Biochemist: The target is a bacterial lipocalin family protein: MKKLLSVLFALFLIACTNPDISGTWTQPVPNMPTMTQGFILNPDGTAKSVNMATLQYETWTLNGNELTMTGRSIGNGQTIEFSETYILEKLSPDTLVLRNGDMELTYTRQ

The starting nanobody, numbered sequentially rather than by an antibody scheme, is: QVQLVESGGALVQPGGSLRLSCAASGWIVDESSASWYRQAPGKEREWVAAILMEFGRTSYEDSVKGRFTISRDDARNTVYLQMNSLKPEDTAVYYCAREGLDALLRQDYWGQGTQVTVSS

In silico complex, binder last:
Amino acid sequence: MKKLLSVLFALFLIACTNPDISGTWTQPVPNMPTMTQGFILNPDGTAKSVNMATLQYETWTLNGNELTMTGRSIGNGQTIEFSETYILEKLSPDTLVLRNGDMELTYTRQ
Amino acid sequence: QVQLVESGGALVQPGGSLRLSCAASGWIVDESSASWYRQAPGKEREWVAAILMEFGRTSYEDSVKGRFTISRDDARNTVYLQMNSLKPEDTAVYYCAREGLDALLRQDYWGQGTQVTVSS
Repeated sequence: MKKLLSVLFALFLIACTNPDISGTWTQPVPNMPTMTQGFILNPDGTAKSVNMATLQYETWTLNGNELTMTGRSIGNGQTIEFSETYILEKLSPDTLVLRNGDMELTYTRQ
Repeated sequence: QVQLVESGGALVQPGGSLRLSCAASGWIVDESSASWYRQAPGKEREWVAAILMEFGRTSYEDSVKGRFTISRDDARNTVYLQMNSLKPEDTAVYYCAREGLDALLRQDYWGQGTQVTVSS
């Protein structure tokens, strides 16, 4: 009786391993392999940009597999505020895959 | 809505120089790169040079280093490729591209190309 219950309890403990999305996530800059860029997702729902000055993330939320990020971006001397959502395709201890339309973007945890 | 228009392609002798221009219209995020690619007859399109629009950092494919210089004029929303010491193997259609760096505001735009021919 106790030995069987211990085995079932151990199997429950193995079942769930989704890591926290919080952290620093970067990817290589295309055609500049020594440079990376990305973002920081803080546990309090704030965000920051990594190696980007004109695109500044400010907040994030995750609802199911929908990651929504807000911030500001400058283009041609004009600033816009944005709120954009992309699909979380994969989250592991070292890898984050996001989908934006038909594109998948792979980030590595730093 | 966004258009990239290349110009400056010509027939030139080996050892000559050309300057290609890529004029952009419409709104394009500054968190992007501008790049030149080329495609020779019967070959795949290959990357040539890039400039980060935010920081002005440049990068070049090895065969063009020291001969080609990518630059920008933000006031005219134009990117240039100065090509010096041209060789027959530089013969190709040259394309400019603007490539967003971030997943949320990714914008990928291509011009229609300009022909460069290096021949005696």

Structural biologist: All structures and binding outcomes here are computed predictions, not measurements.

Biochemist: Does Trp27Phe in CDR1 reduce the binder's affinity?

Structural biologist: Yes, predicted affinity falls. Tryptophan rests against target Gly75 and Ile80 and hydrogen-bonds to the Gly75 backbone. Phenylalanine's ring cannot donate that bond, which may matter here, but the variant has no reliable pose to inspect.

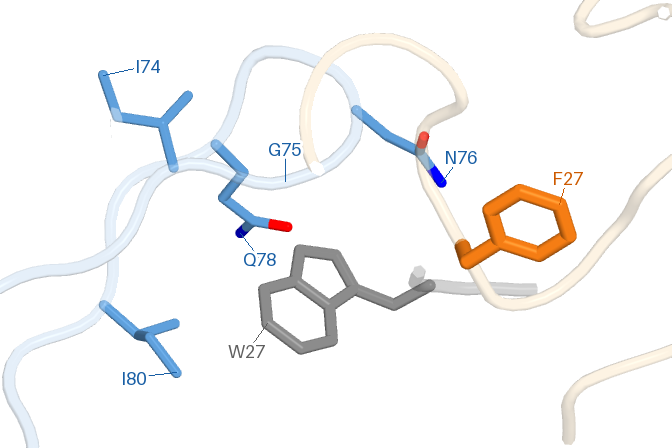
Trp27Phe overlaid on the baseline pose near target Gly75 and Ile80, with the old side chain gray, the new one orange and target residues blue. Each close-up shows one of several predicted models, with close polar atoms joined by dashes; the text counts only contacts that most of the models share.

Biochemist: Is it true that Ala103Trp in CDR3 would leave binding unaffected?

Structural biologist: No, binding is predicted to drop. Alanine touches target Leu105. Tryptophan may be too bulky there, though its placement is uncertain.

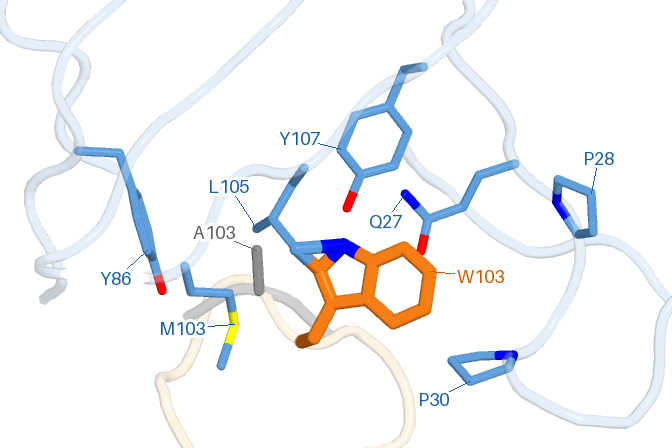
Ala103Trp with target Tyr86, Met103, Leu105 and Tyr107.

Biochemist: Would you estimate that Glu31Phe in CDR1 improves, impairs or maintains binding?

Structural biologist: It likely impairs it. Glutamate lies against target Met52 and Leu55. Both are hydrophobic, but that need not mean a rigid ring fits, and the model cannot place this variant confidently.

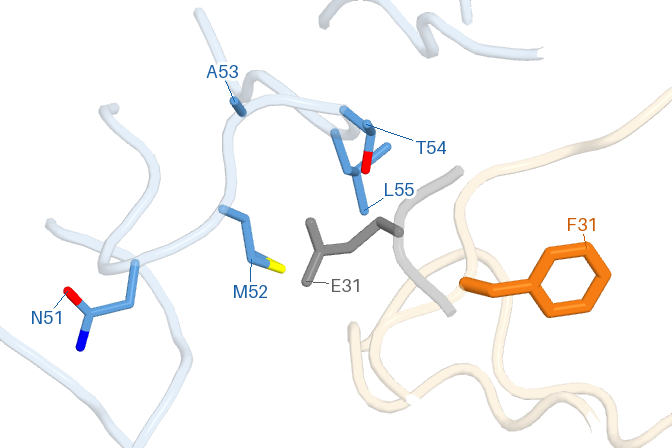
Glu31Phe with target Met52, Thr54 and Leu55.

Biochemist: Does Ile28Val in CDR1 raise, lower or preserve binding?

Structural biologist: It lowers predicted binding. Isoleucine only grazes target Gly75 and Asn76, and valine yields no dependable pose, so the contacts leave this unexplained.

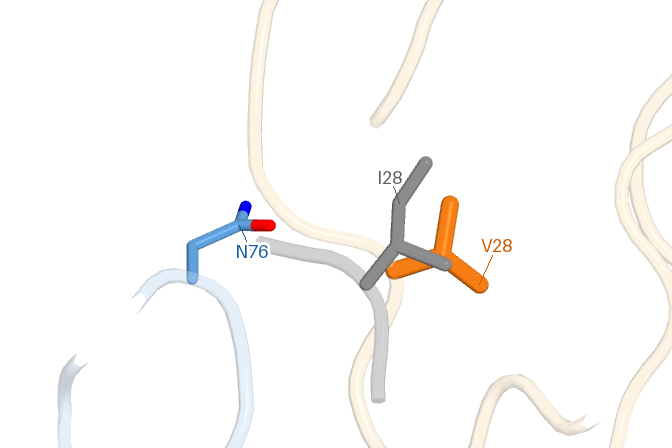
Ile28Val overlaid on the baseline pose beside target Asn76.

Biochemist: What would you expect Ala50Gly in CDR2 to do to binding?

Structural biologist: Probably weaken it. Alanine just brushes target Asn31 and Met32. Glycine may loosen the binder's backbone, but the variant's pose is too uncertain to tell.

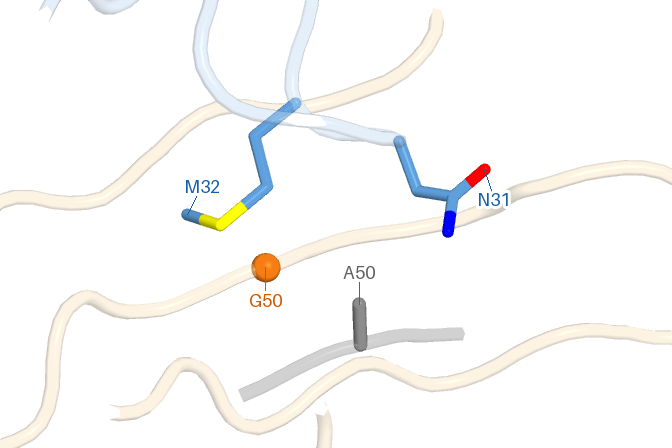
Ala50Gly with target Asn31 and Met32.

Biochemist: Does Val29Ser in CDR1 reduce affinity?

Structural biologist: No, it raises predicted affinity and becomes the baseline. Valine hardly engages target Ser73, Ile74 and Gly75, whereas serine's hydroxyl hydrogen-bonds to Ser73, and binder Trp27 now packs there too. These gains apparently outweigh two lost hydrogen bonds, from binder Asp30 to the target's Asn76 backbone and from binder Arg57 to target Thr34.

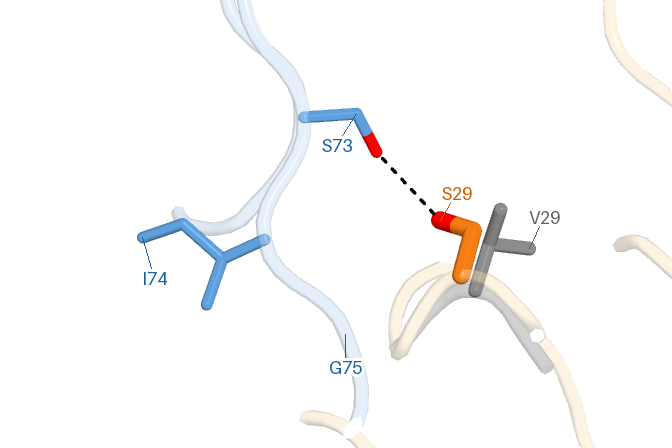
Val29Ser with target Ser73, Ile74 and Gly75.

Biochemist: Would Asp102Phe in CDR3 leave binding unaffected?

Structural biologist: Yes, essentially unaffected in the prediction, so aspartate stays. It contacts target Met52, Leu55 and Tyr57, hydrogen-bonding to the last. Phenylalanine gives up that bond and lies against target Leu55 and Tyr107, perhaps an even trade.

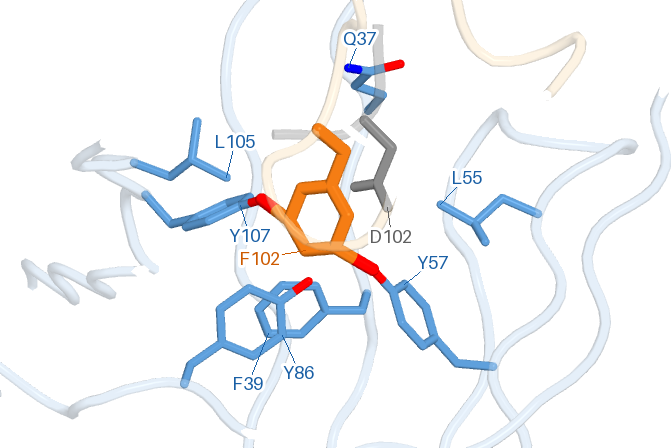
Asp102Phe with target Leu55, Tyr57 and Tyr107.

Biochemist: Do Arg57Leu in CDR2 and Asp102Gly together improve, impair or maintain binding?

Structural biologist: They are predicted to improve it, and both join the baseline. Leucine keeps arginine's contacts with target Met32 and Met35, without a charge beside those nonpolar side chains. Glycine gives up most of aspartate's contacts, but the backbone of binder Ala103 now hydrogen-bonds to target Tyr57. Binder Phe55 also reaches target Met35, while CDR3 loses some other packing. Neither mutation can take the credit alone.

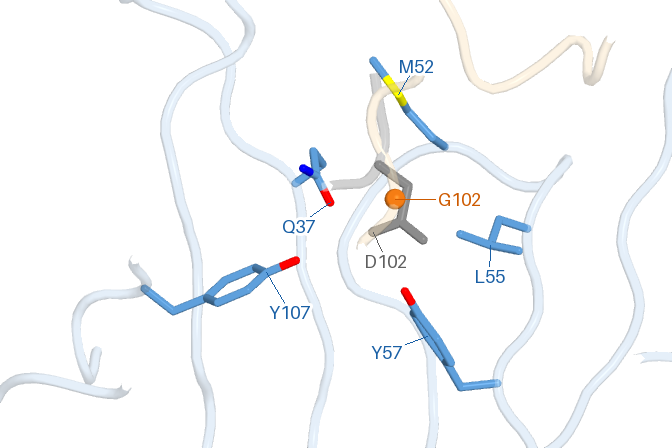
Asp102Gly with target Gln37, Leu55, Tyr57 and Tyr107.

Biochemist: Does Gly102His then raise, lower or preserve binding?

Structural biologist: It lowers modelled binding. Histidine makes fuller contact than glycine, against target Leu55, Tyr57 and Phe82, but binder Ala103 loses its backbone bond to Tyr57. A side chain here may keep the loop from settling into that arrangement.

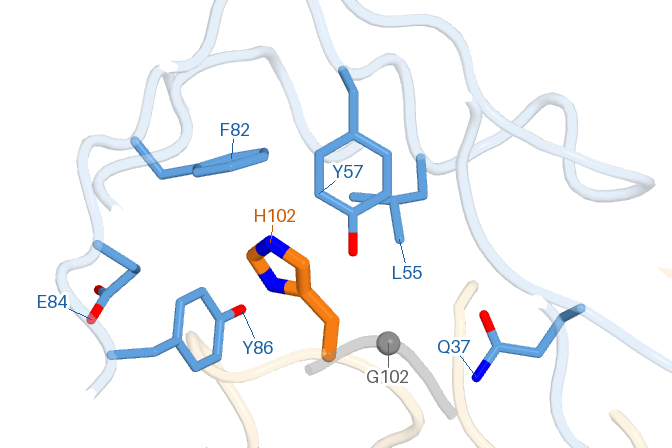
Gly102His with target Leu55, Tyr57 and Phe82.

Biochemist: What, if anything, should Thr58Leu in CDR2 do to binding?

Structural biologist: Nothing is expected to change, and threonine stays. Either side chain only skims target Met32, and a new contact between binder Phe55 and target Asn51 brings no clear benefit.

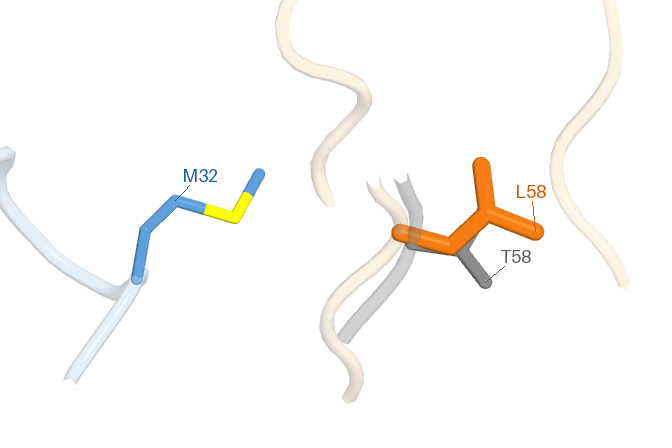
Thr58Leu with target Met32.

Biochemist: Does Ile28Lys reduce affinity?

Structural biologist: Yes, predicted affinity falls sharply. In this baseline, the isoleucine's backbone hydrogen-bonds to target Asn76. A flexible, charged lysine might unsettle CDR1, but without a trustworthy pose that remains a guess.

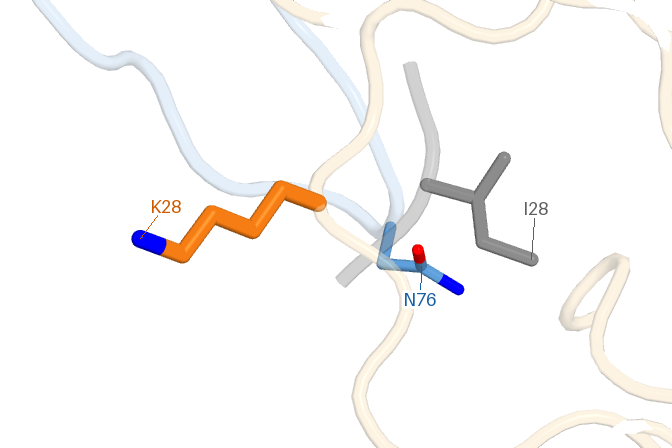
Ile28Lys overlaid on the baseline pose beside target Asn76.

Biochemist: Is it true that Ser33Val in CDR1 would leave binding unaffected?

Structural biologist: No, predicted binding rises, and valine is carried forward. Serine has no consistent target contact, and valine only lightly meets target Val29 and Pro30. However, binder Ser35 and Tyr37 gain hydrogen bonds to target Asn31, and binder Glu99 settles against target Pro30. The benefit may be indirect, with the branched valine helping to position its neighbours.

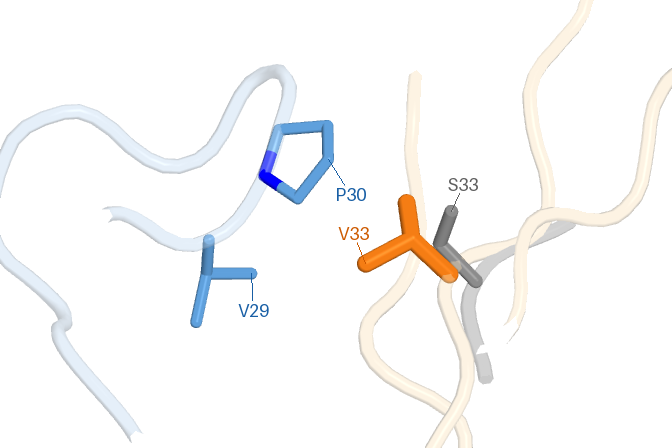
Ser33Val with target Val29 and Pro30.

Biochemist: Would Leu105Ser in CDR3 improve, impair or maintain binding?

Structural biologist: It is expected to maintain it, so the baseline stands. Leucine scarcely reaches target Tyr86. Serine contacts target Met103 instead, while binder Glu99 loses target Pro30. A large hydrophobic side chain seems dispensable here.

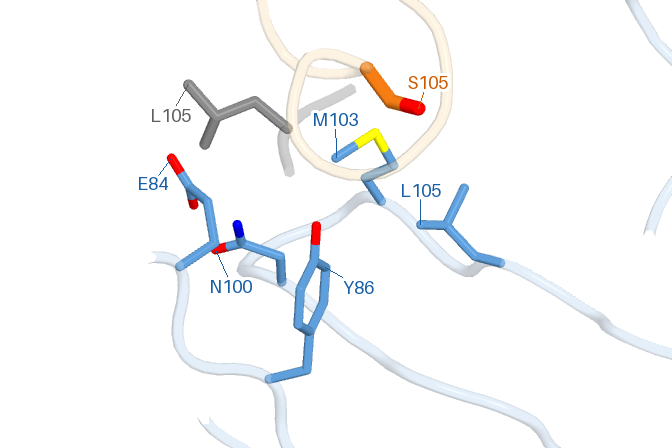
Leu105Ser with target Tyr86 and Met103.

Biochemist: Do Trp27Phe and Asp30Ser, together in CDR1, raise, lower or preserve binding?

Structural biologist: They preserve predicted binding, and neither is kept. Phenylalanine loses the bond to target Gly75 but still covers target Ser73, Gly75, Gln78 and Ile80, adding Ile74. Serine packs less widely than aspartate, keeps the backbone pairing with target Ile74 and adds a side-chain bond to that backbone. This might offset the earlier cost of Trp27Phe, but the baseline has also changed since then.

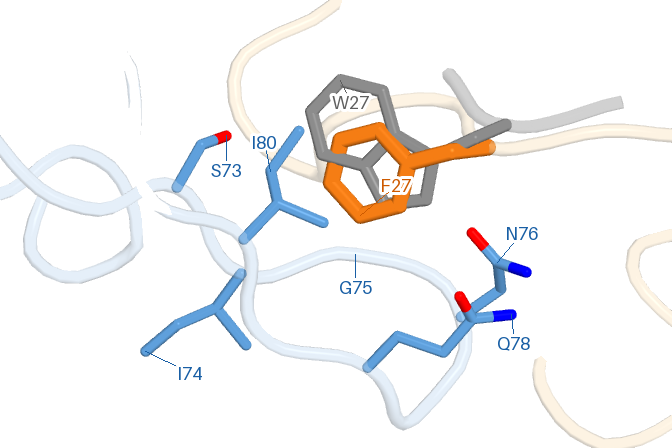
Trp27Phe with target Ser73, Ile74, Gly75, Gln78 and Ile80.

Biochemist: What would you expect from Leu104Val in CDR3?

Structural biologist: Probably no change in binding, so leucine remains. It contacts target Phe82 and Glu84, with a backbone bond to target Tyr86. Valine lacks that bond and touches target Ser73 and Phe82. Either aliphatic side chain may suffice against the Phe82 ring.

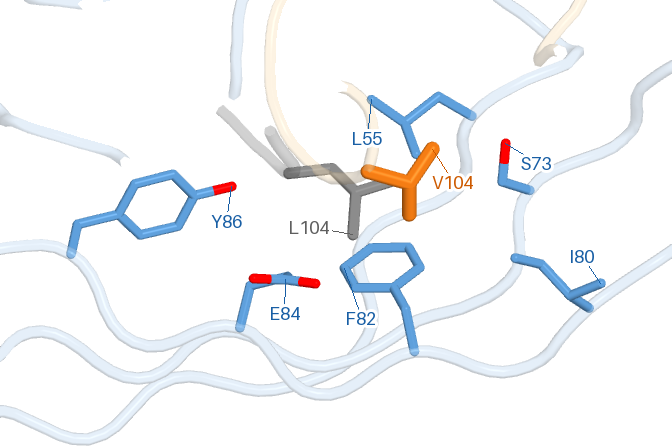
Leu104Val with target Ser73, Phe82, Glu84 and Tyr86.

Biochemist: Does Ile28Tyr reduce affinity?

Structural biologist: No, predicted affinity stays about the same, and isoleucine is retained. It only grazes target Gly75 and Asn76 here, whereas tyrosine lies against Asn76 and hydrogen-bonds to it. Binder Glu31 gains a bond to target Ser73, but binder Leu104 loses its bond to target Tyr86, so the changes may cancel.

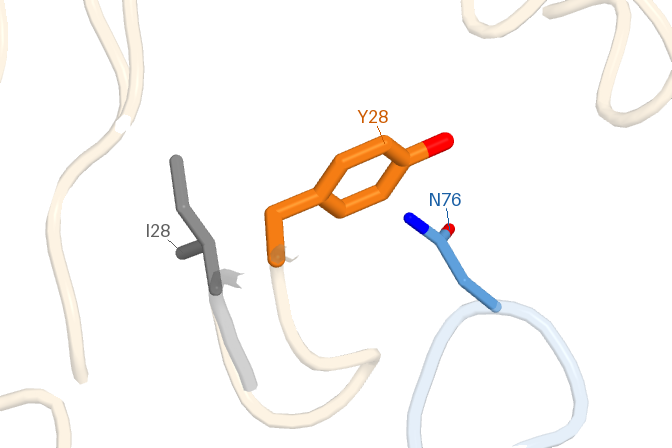
Ile28Tyr with target Asn76.

Biochemist: Would Glu31Ser leave binding unaffected?

Structural biologist: No, predicted binding rises greatly, making this the baseline. Serine keeps glutamate's packing against target Met52 and Leu55, its backbone bond to target Thr54 and its bond to the Leu55 backbone. It also adds a hydroxyl bond to Thr54, and binder Leu101 now reaches target Met52. A small, neutral side chain plausibly satisfies these polar groups without burying a charge among hydrophobic ones.

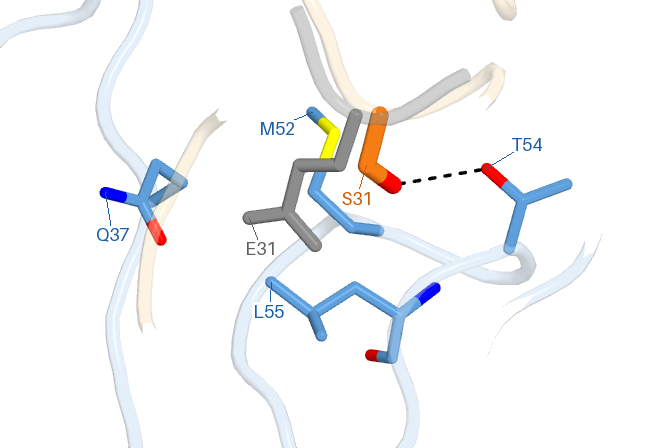
Glu31Ser with target Met52, Thr54 and Leu55.

Biochemist: Would Ser29Asn with Ser31Val improve, impair or maintain binding?

Structural biologist: The pair is predicted to impair it severely. Asparagine loses the hydrogen bond to target Ser73. Valine still sits against target Met52, Thr54 and Leu55, but makes none of serine's hydrogen bonds. Losing those polar links is the likely cause, though the two mutations' shares cannot be separated.

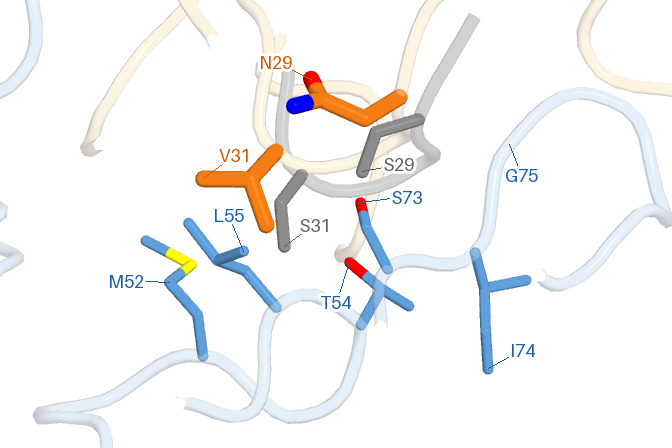
Ser29Asn and Ser31Val with target Met52, Thr54, Leu55 and Ser73.

Biochemist: Which design comes out best overall?

Structural biologist: The one carrying Val29Ser, Glu31Ser, Ser33Val, Arg57Leu and Asp102Gly. It has a confidently modelled interface and far better predicted binding than the start: QVQLVESGGALVQPGGSLRLSCAASGWISDSSVASWYRQAPGKEREWVAAILMEFGLTSYEDSVKGRFTISRDDARNTVYLQMNSLKPEDTAVYYCAREGLGALLRQDYWGQGTQVTVSS

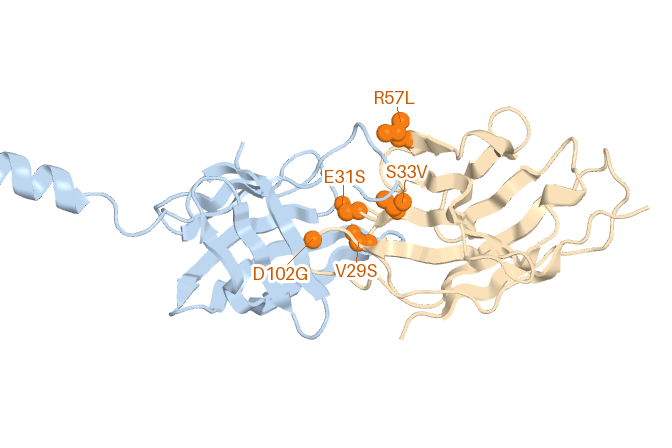
The final complex, with the target pale blue, the binder pale orange and side chains that differ from the start as orange spheres.

Biochemist: What does this target want from a binder?

Structural biologist: The predictions favor small hydrogen-bonding side chains where CDR1 meets the target: binder Ser29 at target Ser73, and especially binder Ser31 at target Thr54 and Leu55. Alongside them, the binder's aromatic Trp27 covers target Gly75 and Ile80, and its Asp30 backbone pairs with target Ile74.

The target's Met32, Met35 and Met52 are met by hydrophobic CDR2 residues, Leu52, Phe55 and Leu57, while binder Glu54 bonds to the backbone of target Ala53 and Thr54. Target Asn31 takes hydrogen bonds from binder Ser35, Tyr37 and Ser59, and valine is favored over serine nearby at binder position 33.

In CDR3, the favored arrangement has glycine at 102, adopted together with Leu57, and a small Ala103 whose backbone reaches target Tyr57 and Tyr86. Binder Leu101 and Leu104 supply hydrophobic packing on either side, while binder positions 58, 104 and 105 tolerate the substitutions tried.

On the binder, the predictions argue against phenylalanine at 31, tryptophan at 103, histidine in place of Gly102, glycine at 50, Trp27Phe on its own, and valine or especially lysine at 28. They also strongly disfavor giving up the hydrogen bonds of Ser29 and Ser31 together.